The target is 3-ketoacyl-ACP reductase from Klebsiella, possibly a single domain of it: MNGLLNGKRIVVTGAARGLGYHFAEACAAQGATVVMCDILQGELAESAHRLRQKGYQVESHAIDLASQASIEQVFSAIGAQGSIDGLVNNAAMATGVGGKNMIDYDPDLWDRVMTVNVKST

The starting binder is a 124-residue nanobody: QVQLVESGGGLVQAGGSLRLSCAASRRTFSIIAMAWFRQAPGKEREFVAKIDFEEDTITYGDSVKGRFTISRDNAEYLVYLQMDSLKPEDTAVYYCAAGVLFSDGIIQIILIYWGQGTQVTVSS

The site combines target strand residues such as D85, L87 and V88 with greasy side chains, including L5, F23, W110 and M114. The binder's CDR3 pairs with the strand through backbone hydrogen bonds, while CDR1, CDR2 and the framework meet helical residues from W110 to V118. Positions are numbered sequentially along each chain, not by an antibody scheme.

All structures and binding outcomes here are computer predictions, not measurements. Each design is compared with the template, the best design so far.

## G to F at position 99

The binder's G99, in CDR3, only grazes target W110. What happens if we put a ring there, with G to F at position 99?

The design scores below the template and has no reliable pose. Glycine may be needed for its small size or its backbone freedom.

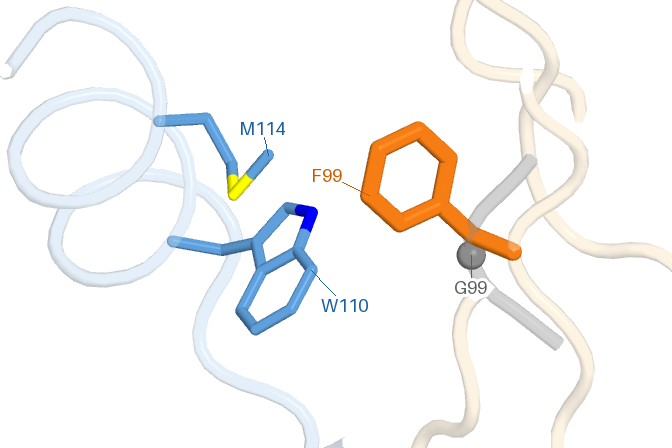
G to F at position 99 near W110 and M114, with the old side chain gray, the new one orange and target residues blue. Dashes in these pictures mark polar contacts in a single prediction; the description keeps to bonds found in a majority of the models.

## I to V at position 110

The binder's I110 makes a backbone hydrogen bond with target L87 and rests against target I103. Does trimming one carbon, I to V at position 110, matter?

Predicted binding is about the same, and the template stays. Valine loses the I103 contact but keeps the hydrogen bond, suggesting that the backbone pairing matters more.

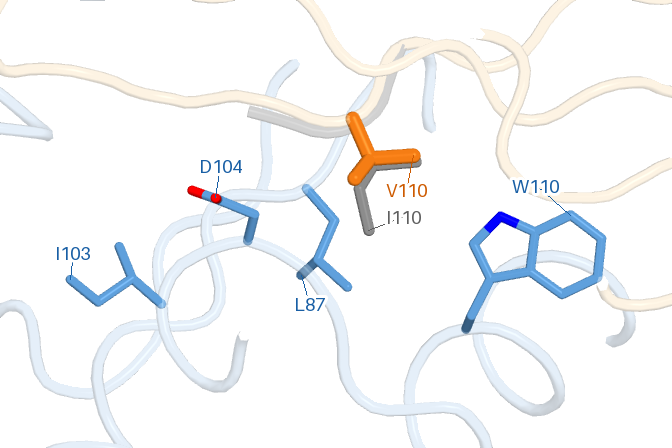
I to V at position 110, with target L87, I103 and W110.

## Valines at 99 and 112

Binder G99 skims target W110, while I112 pairs its backbone with target D85 and touches D85, V113 and M114. How do G to V at position 99 and I to V at position 112 fare together?

The pair is computed to be unfavorable, and no dependable pose emerges. Crowding at 99 would fit the phenylalanine result, but lost packing at 112 could also contribute.

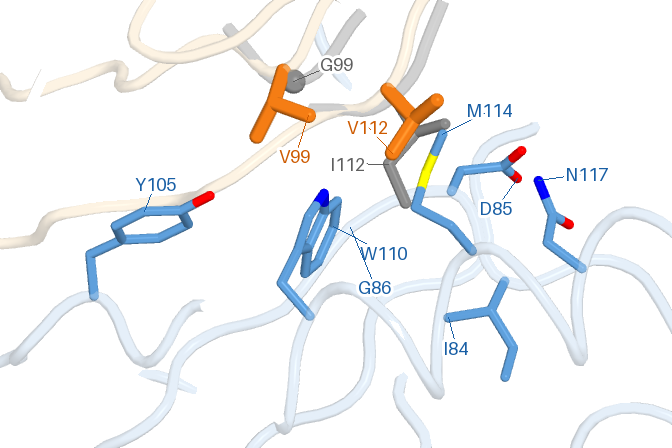
G to V at position 99 and I to V at position 112, with target D85, W110 and M114.

## Q to R at position 108

The binder's Q108 lies against target M93. What does a positive charge do here, with Q to R at position 108?

Predicted binding is stronger, and this design becomes the template. The arginine only brushes target V88 and N101, so its contacts do not explain the gain.

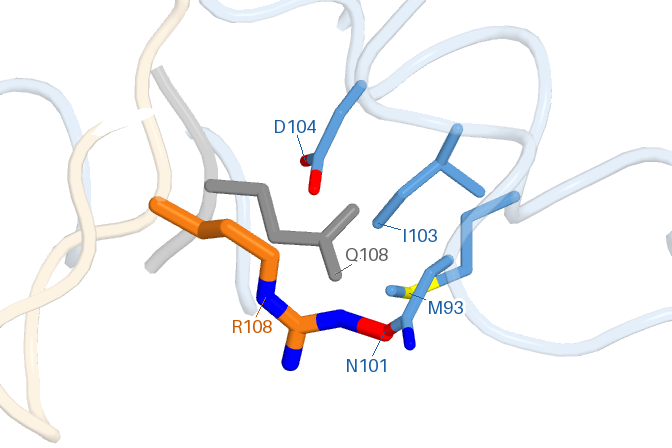
Q to R at position 108, with target M93, N101 and D104.

## G to H at position 99

Binder G99 sits at the edge of target W110. Would a polar ring suit it, with G to H at position 99?

This design scores far below the template, with no trustworthy pose. Phenylalanine and histidine differ in polarity but share bulk, so space or backbone shape is the likelier constraint.

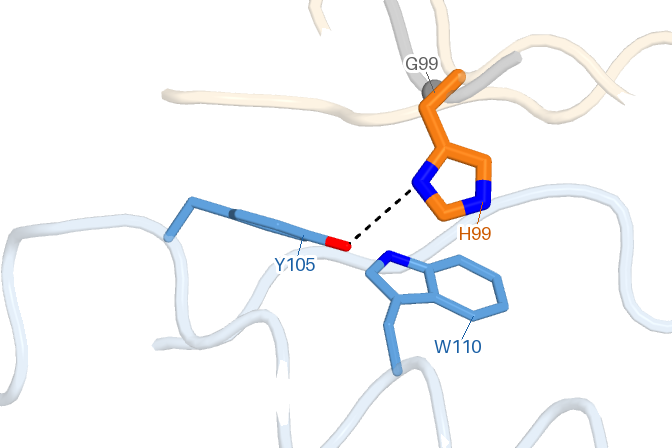
G to H at position 99, with target Y105 and W110.

## I to K at position 110

The backbone of binder I110 bonds to target L87. Since lysine can offer the same backbone, what follows from I to K at position 110?

Predicted binding is far weaker, and the pose becomes uncertain. Isoleucine and valine are both nonpolar, branched and suited to strands. Lysine may fit the strand less well and bring a charge into greasy surroundings.

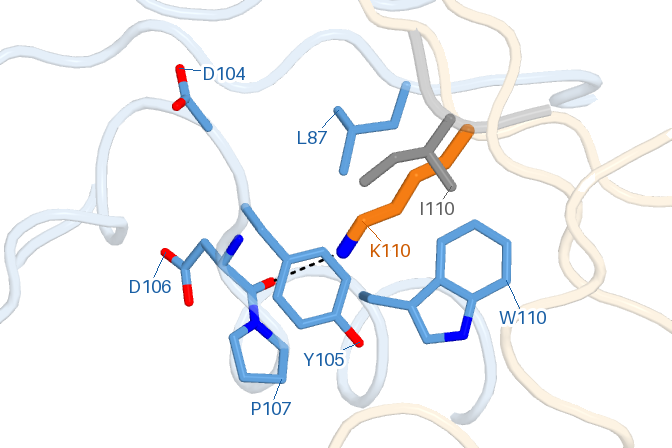
I to K at position 110, with target L87, Y105 and W110.

## I to Y at position 107

In the template, binder I107 makes only glancing contact with target A26 and C27. What about something larger, I to Y at position 107?

The change is computed to be unfavorable. Tyrosine does settle against target F23, so gaining a contact is not enough. Its rigid ring may sit awkwardly along this helix.

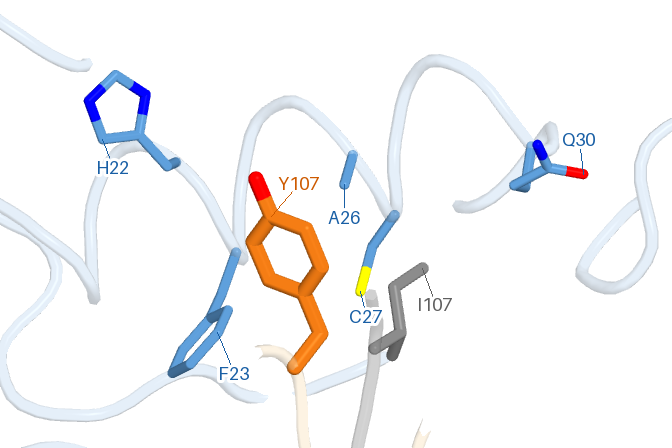
I to Y at position 107, with target F23, A26 and C27.

## I to Y at position 112

Binder I112 holds its backbone bond to target D85 and touches D85 and M114. How does I to Y at position 112 turn out?

It scores far above the template and replaces it. Tyrosine keeps those contacts and adds target G86, L87, W110 and V113. The broad ring probably fills space between strand and helix that isoleucine leaves open.

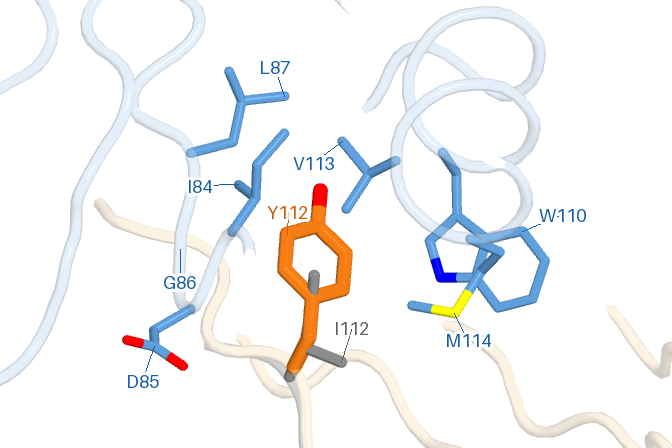
I to Y at position 112, with target D85, G86, L87, W110, V113 and M114.

## I to S at position 106

Binder I106 just reaches target F23. What does a small, polar side chain do there, with I to S at position 106?

Predicted binding is weaker. Serine makes the same faint contact, which leaves the loss unexplained, though isoleucine may help shape the loop.

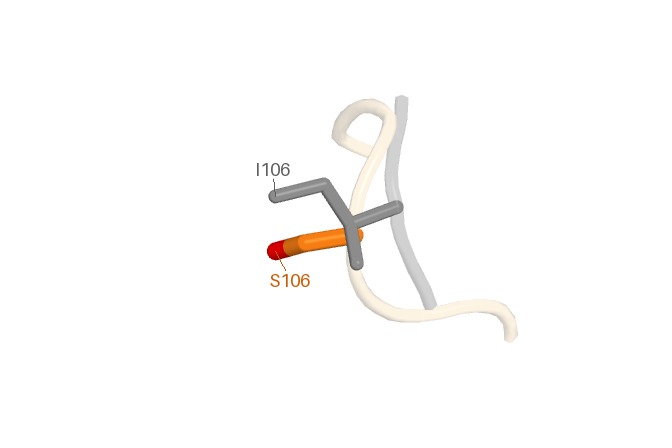
I to S at position 106, with no target residue close enough to be drawn.

## S to Y at position 103

Binder S103 lightly touches target M1. Does S to Y at position 103 make a difference?

The design scores about level with the template, which we keep. Tyrosine finds no lasting contact with the target, so this position probably contributes little.

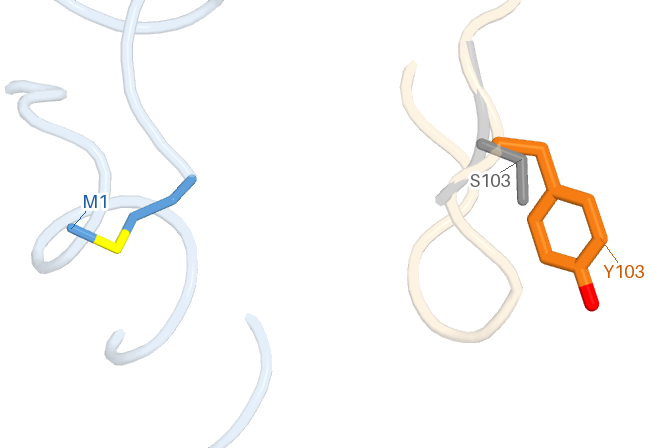
S to Y at position 103, with target M1.

## L to N at position 111

Binder L111 nestles against target L4, L5 and K8. How does a polar residue of similar size compare, with L to N at position 111?

The change is computed to be strongly unfavorable, leaving no reliable pose. An amide is probably a poor partner for two leucines and the hydrocarbon stem of a lysine.

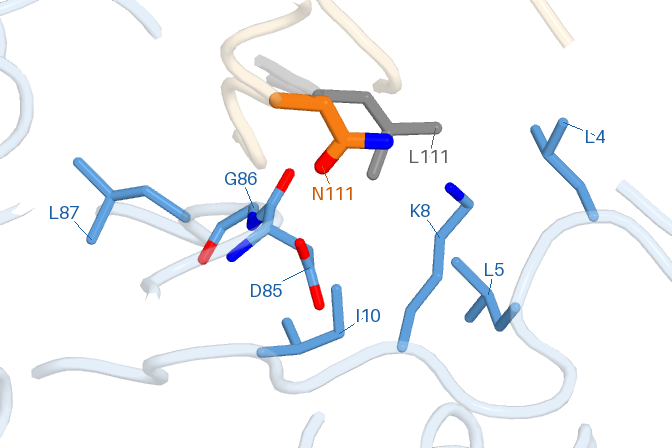
L to N at position 111, laid onto the earlier design's pose, with target L4, L5 and K8.

## Positions 32 and 107

Binder I32, in CDR1, touches target Y105, and I107 now lies against target M1, F23 and V88. What comes of I to T at position 32 together with I to M at position 107?

Predicted binding is far stronger, and both changes enter the template. Threonine keeps the Y105 contact, while methionine meets target F23, C27 and V88. Elsewhere, binder E54 gains a hydrogen bond to the backbone of target M102, and binder I106 closes on F23. Flexible methionine may fit where tyrosine struggles, but neither change can be credited alone.

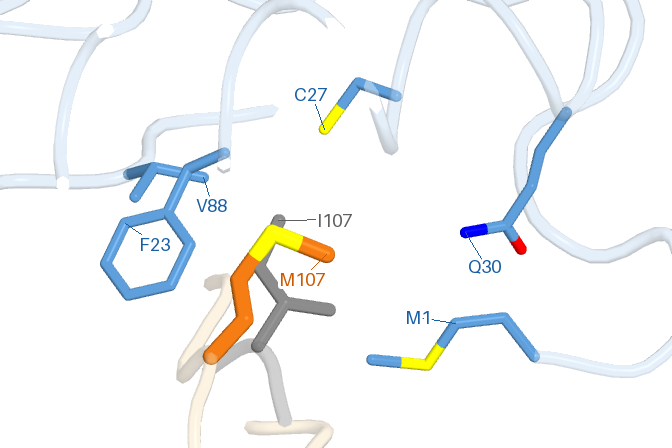
I to M at position 107, with target F23, C27 and V88.

## Positions 108 and 112

By now, binder R108 touches target M102 and forms a salt bridge with target D104, while Y112 spans strand and helix. What if we combine R to E at position 108 with Y to I at position 112?

The design scores far below the template. Glutamate hydrogen-bonds to target N89, but the salt bridge is gone. Isoleucine gives up target G86, L87 and W110, and binder T32 and D52 lose target Y105. Undoing the tyrosine probably costs much, though the charge reversal's share is unknown.

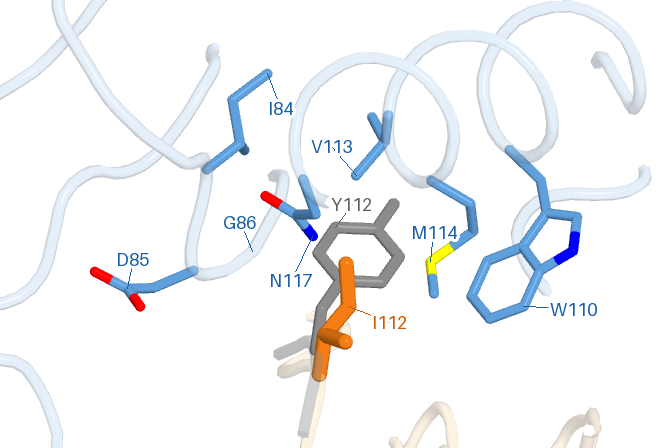
Y to I at position 112, with target D85, W110, V113 and M114.

## F to M at position 102

Binder F102 leans on target M1 and L4. How does another nonpolar residue do, with F to M at position 102?

Predicted binding is far weaker. Methionine keeps only L4, and binder T32 and D52 again lose target Y105. The ring may brace CDR3 in a way that positions the neighboring loops.

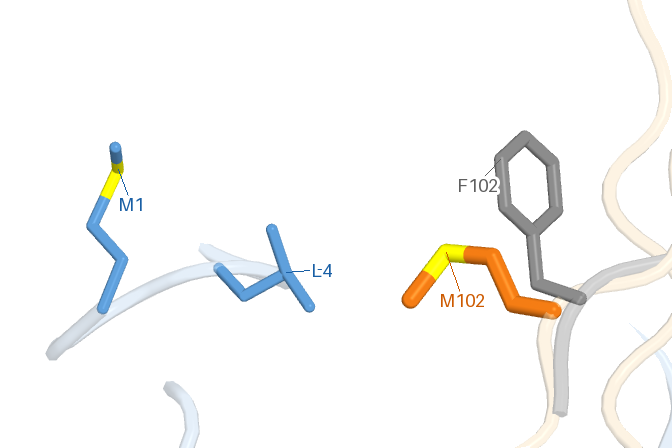
F to M at position 102, with target M1 and L4.

## Positions 33 and 111

Binder A33 sits against target W110, and L111 against target L4, L5 and K8. What results from A to L at position 33 with L to G at position 111?

Together they are computed to be highly unfavorable, with no dependable pose. Losing leucine's packing would echo the asparagine result, but crowding at 33 may also contribute.

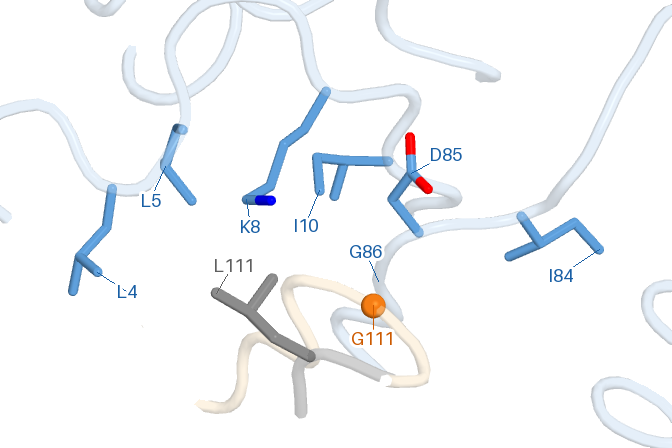
L to G at position 111, laid onto the earlier design's pose, with target L4, L5 and K8.

## What this target wants

The best design carries I to T at position 32, I to M at position 107, Q to R at position 108 and I to Y at position 112: QVQLVESGGGLVQAGGSLRLSCAASRRTFSITAMAWFRQAPGKEREFVAKIDFEEDTITYGDSVKGRFTISRDNAEYLVYLQMDSLKPEDTAVYYCAAGVLFSDGIMRIILYYWGQGTQVTVSS

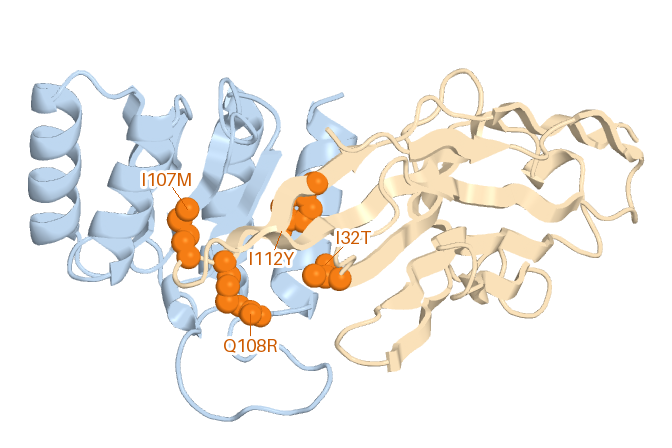
The final complex, with the target pale blue, the binder pale orange and side chains that differ from the start as orange spheres.

This design scores far above the start, and its modelled interface is confident. The predictions favor a CDR3 strand that pairs with target L87 and D85 through binder positions 110 and 112. They favor a branched nonpolar residue at 110, leucine at 111 against target L4 and L5, and tyrosine at 112 reaching target W110 and M114.

Around that core, they favor binder F102, I106 and R108, with T32 and M107 supported only as a pair. Binder position 103 appears tolerant. The changes to avoid, by these predictions, are bulk at binder position 99, tyrosine at 107, lysine at 110, and polar replacements for I106 or L111.